# Shaping a nanobody against ribosomal protein bS6

A tryptophan, the only one in the target's sequence, sits on a β-strand at the binding site, near both hydrophobic and charged side chains. The target is small ribosomal subunit protein bS6 from a Latescibacteria bacterium, possibly just one domain of it.

Target sequence: MQRIYEMVVVLDPQLEDEGREAAIGRIKDLLSARGGEVLSVEHWGVRRLAYEIRKRRQGYYILFFFRADGSTIPEFERNLNMDDAVLRHLIIVSEENPTAQEAA

Starting nanobody: QVQLQESGGGLVQPGGSLRLSCAASGFTFELAFLRWYRQAPGEEREFVAFIRPGSPYTNYADSVKGRFTISRDNGKNTLYLQMNSLKPEDTAVYFCVAVDVFYGYSWGQGTQVTVSS

Structure prediction before any mutation:
Amino acid sequence: MQRIYEMVVVLDPQLEDEGREAAIGRIKDLLSARGGEVLSVEHWGVRRLAYEIRKRRQGYYILFFFRADGSTIPEFERNLNMDDAVLRHLIIVSEENPTAQEAA
Amino acid sequence: QVQLQESGGGLVQPGGSLRLSCAASGFTFELAFLRWYRQAPGEEREFVAFIRPGSPYTNYADSVKGRFTISRDNGKNTLYLQMNSLKPEDTAVYFCVAVDVFYGYSWGQGTQVTVSS
């Protein structure tokens, strides 16, 4: 069953624009390979972390909205955990109407 | 430690109003996804409203749209739910929920809202 998800991705703050776009592209490709789709990407920029991760005290925050089958989420998260550009991620189920998201 | 404490519940007549507050600490409030859920006796928890981190984007369950308003005050680390035109079916325990990229889901203890004559 397809659902709408919201995802915060915290990227390595030392990435330049090209590296960040490559990470976003990999995320889009991972989702589309399993029948999903990124609906929007919202850049929040560099922010201070709640605590240090891999010696970083800052991270580049990006908010994603995406559609995916819930069964594909565990593998998607495993891929994010293996991606060196990704310091942390969080996926939550969005309470938005999936039909409304398709119109966008 | 993440702490969420709801307040503002009580007994109110149909058509009345209440404002719920959720005092938060122990996480970066401005970067958290914030939500209200409710649970009536014998039922599962039900989504009520959410507000995104940073952006004022909000959304509501269909059953409360137009009557309830979620808001946040990042300066006071407080989440609000303004409930107008209350109906008996709004009777439930209301939970404040924060979802943070570092700490995950955190739930408050809940505050009872009872709408009856």

Every structure and outcome here is a computer prediction, untested by experiment. Numbering is sequential along each chain rather than by an antibody scheme. All substitutions are in the binder, and each design is built on and compared with the running best.

## The rims of CDR1 and CDR2

What does Thr28Ile do in CDR1? The design is superior by the score and becomes the running best. Threonine only grazes target Ala50, whereas isoleucine rests against target Arg48, Leu49 and Ala50. Binder Glu30 also gains a salt bridge to target Arg48. The larger, nonpolar side chain probably covers this loop better.

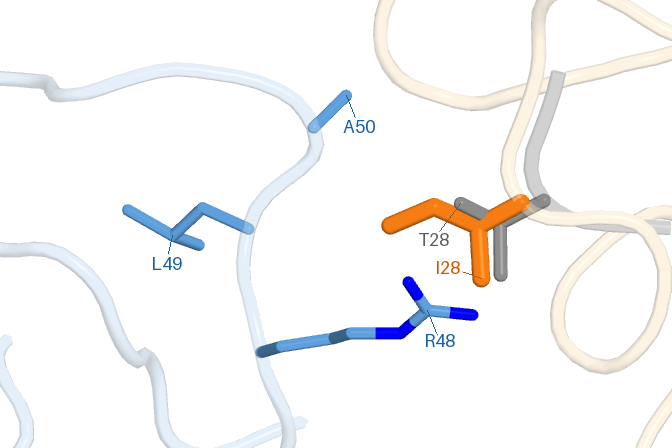
Thr28Ile beside target Arg48, Leu49 and Ala50, with the old side chain gray, the new one orange and target residues blue. Each close-up shows one of several predicted models, with close polar atoms joined by dashes; the description keeps to bonds found in a majority of the models.

How does Tyr57His fare in CDR2? The calculation sees little difference, so tyrosine stays. It hardly reaches target Pro98, while histidine lies against target Glu96 and hydrogen-bonds to it. An exposed bond may gain little because water is an equally good partner.

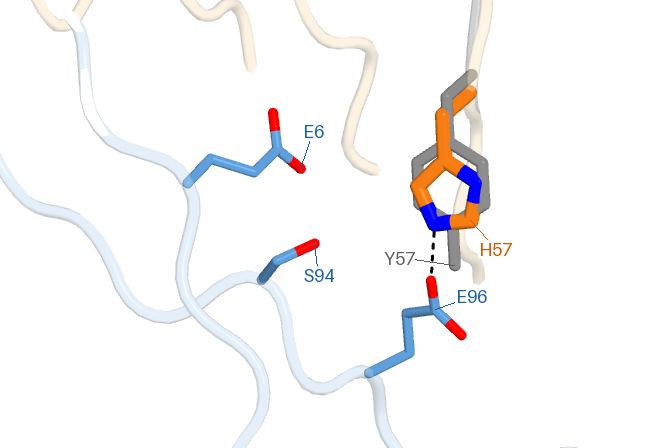
Tyr57His with target Glu6, Ser94 and Glu96, the old binder overlaid on the new pose.

## Around target Ile92 and Glu42

What follows from Tyr105Met in CDR3? The predicted effect is neutral, and tyrosine is retained. Its ring leans on target Ile92, while methionine finds no lasting partner, suggesting that this contact contributes little.

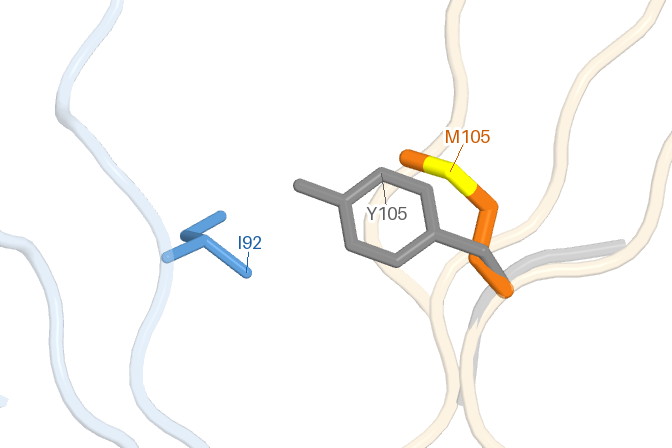
Tyr105Met near target Ile92.

And Tyr105Glu? This design is also level by the score and is not kept. The contact with target Ile92 again disappears, as does the salt bridge from binder Arg35 to target Glu95. Neither seems essential here.

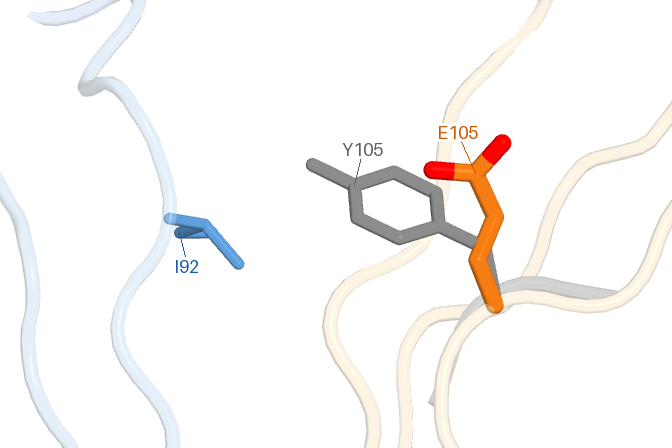
Tyr105Glu near target Ile92.

What happens with Arg52Lys in CDR2? Expected affinity is about the same, so arginine remains. Arginine pairs with target Glu42 and touches target Leu63; lysine pairs with target Glu6 instead. In this pose, one salt bridge apparently replaces the other.

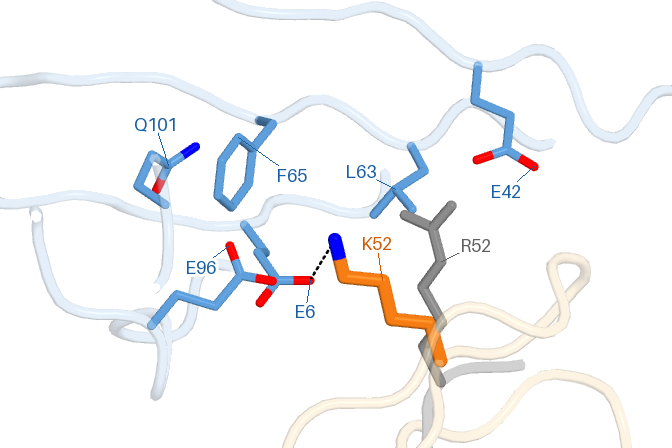
Arg52Lys with target Glu6, Glu42, Leu63, Phe65, Glu96 and Gln101.

## CDR1 across the loop and sheet

What is the effect of Ile28Val? The calculation disfavors it, and isoleucine stays. Valine merely brushes target Arg48, giving up the packing along Arg48 to Ala50, and binder Glu30 switches its salt bridge to target Arg47. Like the similarly sized threonine, valine seems too short.

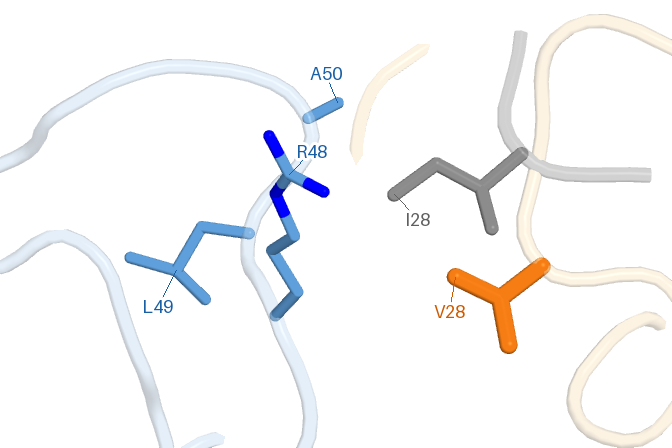
Ile28Val beside target Arg48, Leu49 and Ala50.

How do Leu31Glu and Phe33Leu perform together? The design is expected to be a much weaker binder and is dropped. Leu31 touches target Arg47 and Tyr61, but glutamate keeps only Arg47. Phe33 spans target Glu6, Val8, Leu63, Leu90 and Ile92, whereas leucine meets only Trp44. Lost nonpolar contact is a plausible cause, though neither substitution can be singled out.

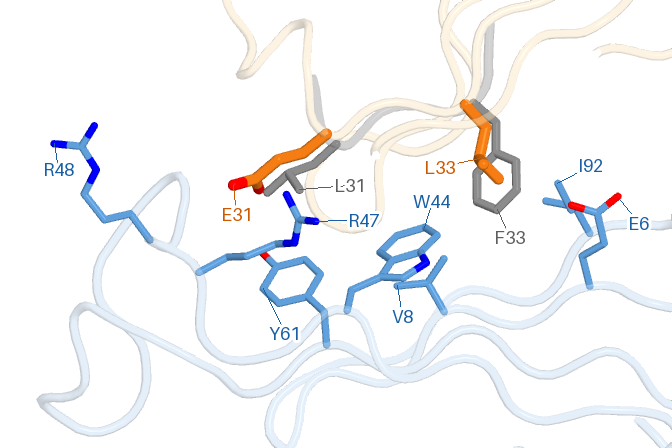
Leu31Glu and Phe33Leu with target Glu6, Val8, Trp44, Arg47, Arg48, Tyr61 and Ile92.

## The sheet and its flanking loops

What about Asn59His with Phe102Ile? The predicted effect is strongly negative, and both are discarded. Asn59 hydrogen-bonds to the backbone of target Glu96, while histidine only rests against that residue. In CDR3, Phe102 nestles among target Leu49, Ala50, Tyr51, Ile53, Tyr61 and Arg88; the shorter, branched isoleucine retains just Arg88. Either loss could matter.

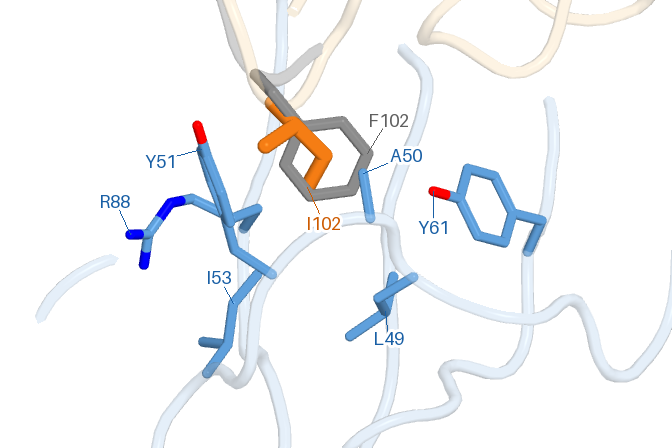
Phe102Ile with target Leu49, Ala50, Tyr51, Ile53, Tyr61 and Arg88.

What comes of pairing Phe33Gln with Val99Leu? The calculation favors this design, the new running best. Glutamine trades the ring's broad packing for a hydrogen bond to target Glu6, and position 99 moves from target Leu90 to Ile92. The binder also repositions: its Arg35 leaves target Glu95 for Pro98, and its Tyr37 reaches target Thr99 and Ala100. An amide may suit the carboxylate of Glu6 better than a ring does, but this design cannot apportion the credit.

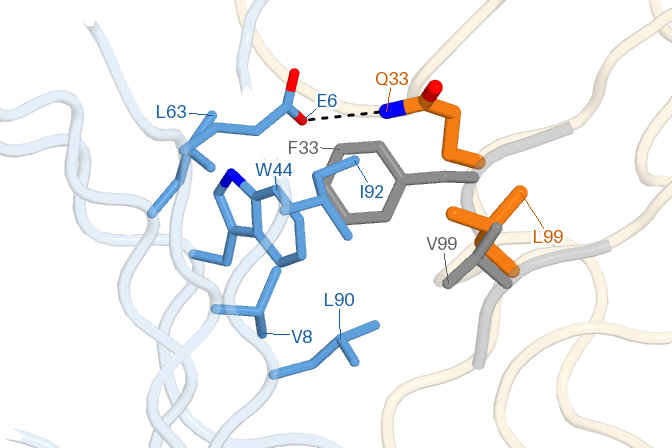
Phe33Gln and Val99Leu with target Glu6, Val8, Trp44, Leu63, Leu90 and Ile92.

How does Asn59Gln compare? It is far inferior by the score, so asparagine stays. Like histidine, glutamine touches target Glu96 without the backbone hydrogen bond. The pose moves, and binder Arg35 and Tyr37 lose their contacts with target Pro98 to Ala100. Asparagine's shorter reach seems to place its amide where this backbone can use it.

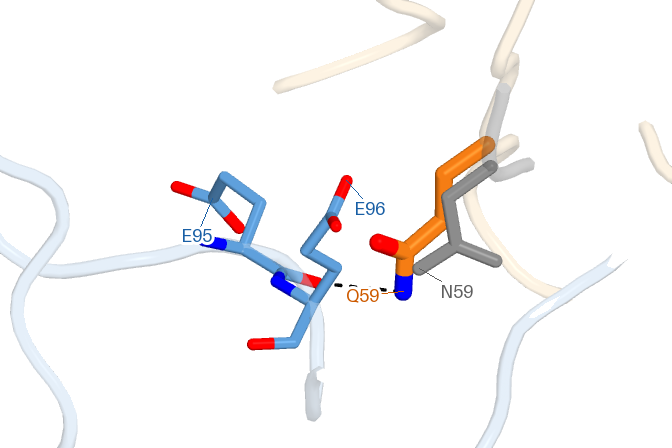
Asn59Gln near target Glu95 and Glu96.

## CDR3 and the target's tail

What do Val101Leu and Phe102Tyr do together? They are expected to reduce affinity sharply and are not kept. In the running best, Val101 sits among target Val8, Val10, Arg88, His89 and Leu90, with Phe102 against the Leu49 to Ile53 loop. The new design has no reliable pose, so crowding by the larger side chains is only a guess.

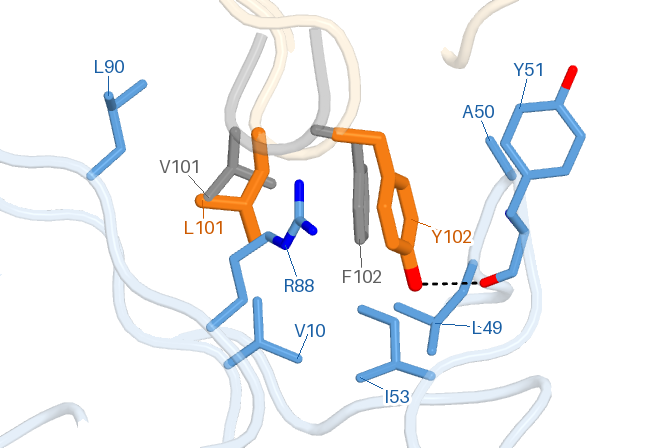
Val101Leu and Phe102Tyr with target Val10, Leu49, Ala50, Tyr51, Ile53, Arg88 and Leu90.

And Leu99Phe with Tyr103Leu? The calculation heavily disfavors the pair, leaving the running best unchanged. Leu99 contacts target Ile92, and Tyr103 lies against target Ala50 and Tyr51. Again the model cannot place the binder with confidence, so no new contacts explain the result.

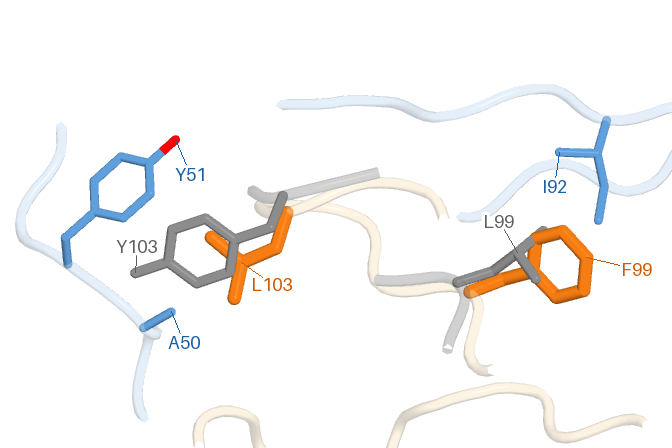
Leu99Phe and Tyr103Leu with target Ala50, Tyr51 and Ile92.

What does Arg35Ser bring? Its predicted effect is large and negative, and arginine remains. Arginine's long chain rests on target Pro98, while serine holds no stable contact. The hydrogen bonds from binder Gln33 to target Glu6 and from binder Asn59 to target Glu96 vanish too, suggesting that arginine steadies the surrounding interface.

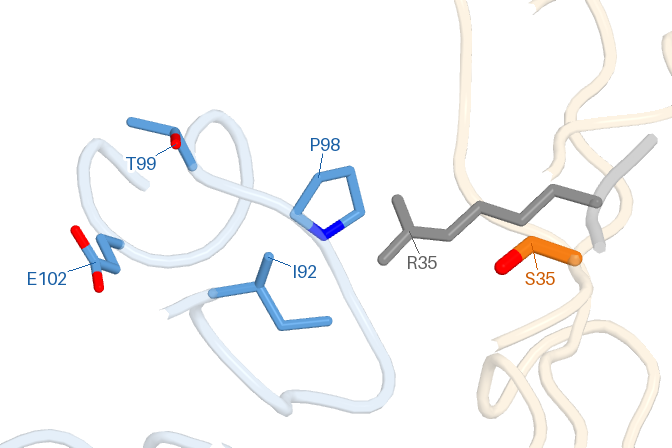
Arg35Ser with target Ile92, Pro98, Thr99 and Glu102.

How does Phe102Met fare? It is expected to enhance affinity and becomes the running best. Methionine lets go of target Tyr61 and Arg88 but keeps Leu49, Ala50, Tyr51 and Ile53, and its backbone now hydrogen-bonds to Tyr51. Meanwhile, binder Ile28 moves to target Arg47 and Tyr61, and binder Glu30 meets target Trp44. A long, flexible side chain may fill the loop while letting the backbone settle.

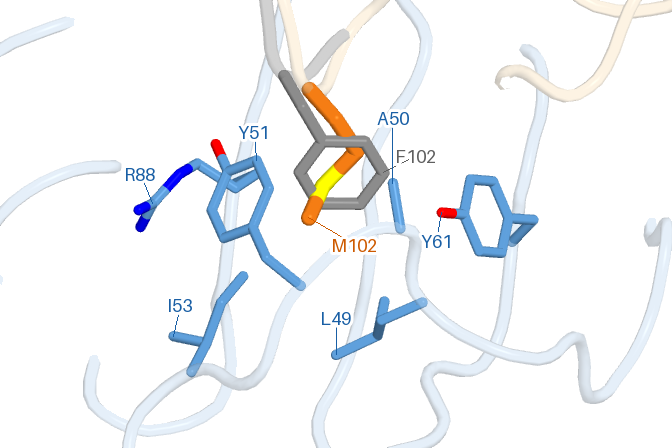
Phe102Met with target Leu49, Ala50, Tyr51, Ile53, Tyr61 and Arg88.

## Around target Trp44 and Glu6

What is the result of Leu31Arg? The design is far inferior by the score and is set aside. Leucine lies on target Trp44, Tyr61 and Leu63. Arginine leaves them, hydrogen-bonds to the backbone of target Arg48 and comes close to the like charge of target Arg47, as the pose shifts. Since glutamate also appears in a disfavored design, the patch probably prefers a nonpolar partner to either charge.

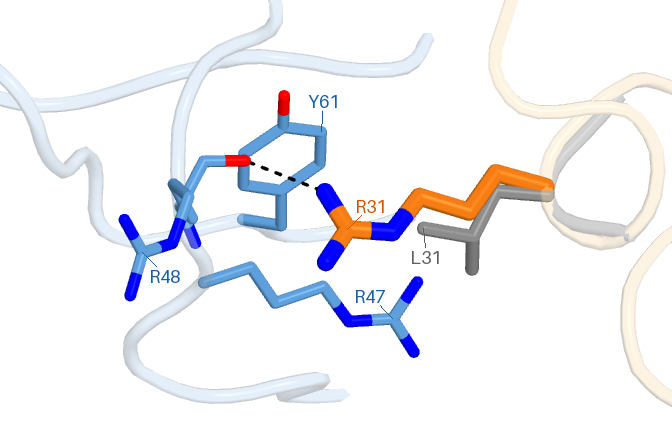
Leu31Arg with target Arg47, Arg48 and Tyr61, the old binder overlaid on the new pose.

What does Arg52Lys do in this background? The calculation strongly disfavors it, so arginine stays. Arg52 now touches target Phe65, hydrogen-bonds to Ser94 and forms a salt bridge with Glu95. Lysine keeps Ser94 but turns to Glu6, as it did earlier. The same substitution probably costs more now because arginine has different partners to lose.

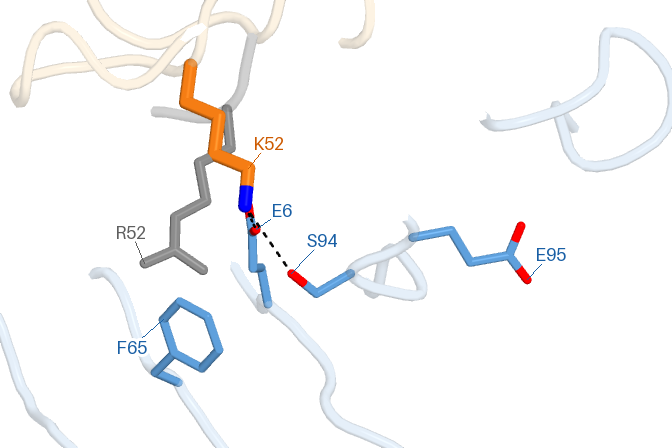
Arg52Lys with target Glu6, Phe65, Ser94 and Glu95.

What happens with Gln33Phe, which restores the starting residue? A much weaker binder is expected, and glutamine is retained. The ring covers target Glu6, Val8, Leu90 and Ile92 but cannot make glutamine's hydrogen bond to Glu6. This isolates glutamine's value in the present background and suggests that satisfying the carboxylate outweighs broader packing.

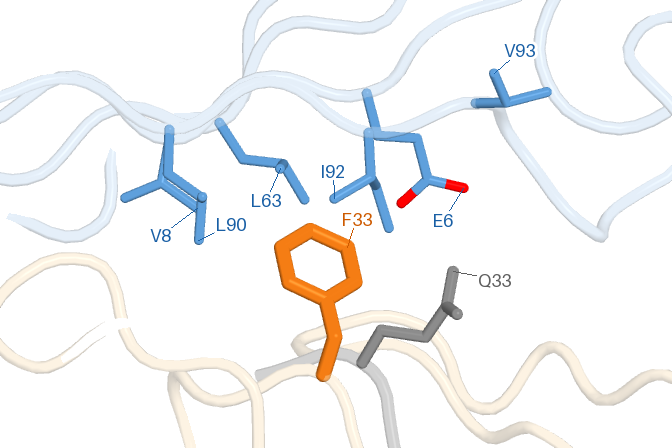
Gln33Phe with target Glu6, Val8, Leu63, Leu90, Ile92 and Val93.

## What this target wants

The best design overall carries Thr28Ile, Phe33Gln, Val99Leu and Phe102Met. It is far superior to the start by the score, and its interface is predicted with confidence.

Final nanobody: QVQLQESGGGLVQPGGSLRLSCAASGFIFELAQLRWYRQAPGEEREFVAFIRPGSPYTNYADSVKGRFTISRDNGKNTLYLQMNSLKPEDTAVYFCVALDVMYGYSWGQGTQVTVSS

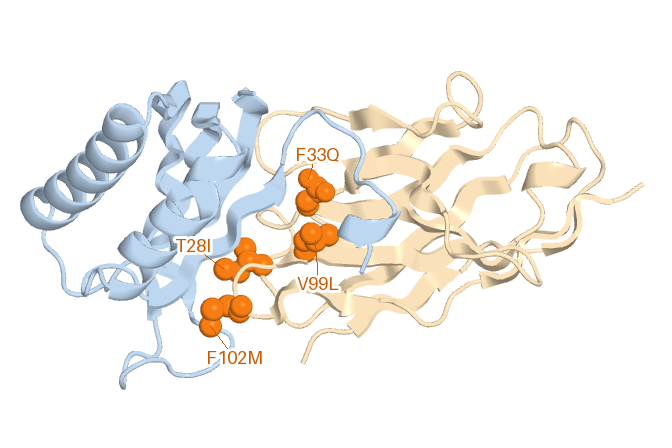
The final complex, with the target pale blue, the binder pale orange and side chains that differ from the start as orange spheres.

The predictions favor nonpolar side chains over the sheet and neighboring loop: binder Ile28 against target Arg47 and Tyr61, Leu31 on target Trp44, Tyr61 and Leu63, and a flexible Met102 along target Leu49 to Ile53. Binder Leu99, Val101 and Tyr103 complete the packing, though their individual roles remain unresolved.

The target's acidic edge and tail favor well-placed polar groups: binder Gln33 for target Glu6, Arg52 for target Ser94 and Glu95, Arg35 against target Pro98, and the short amide of Asn59, which finally bonds to target Asn97. Binder positions 57 and 105 look more tolerant, at least in the early pose.

The predictions argue against shortening binder positions 28 or 35, charging 31, lengthening 59 and enlarging 101 and 102 together. In the final background, they also disfavor phenylalanine at 33 and lysine at 52.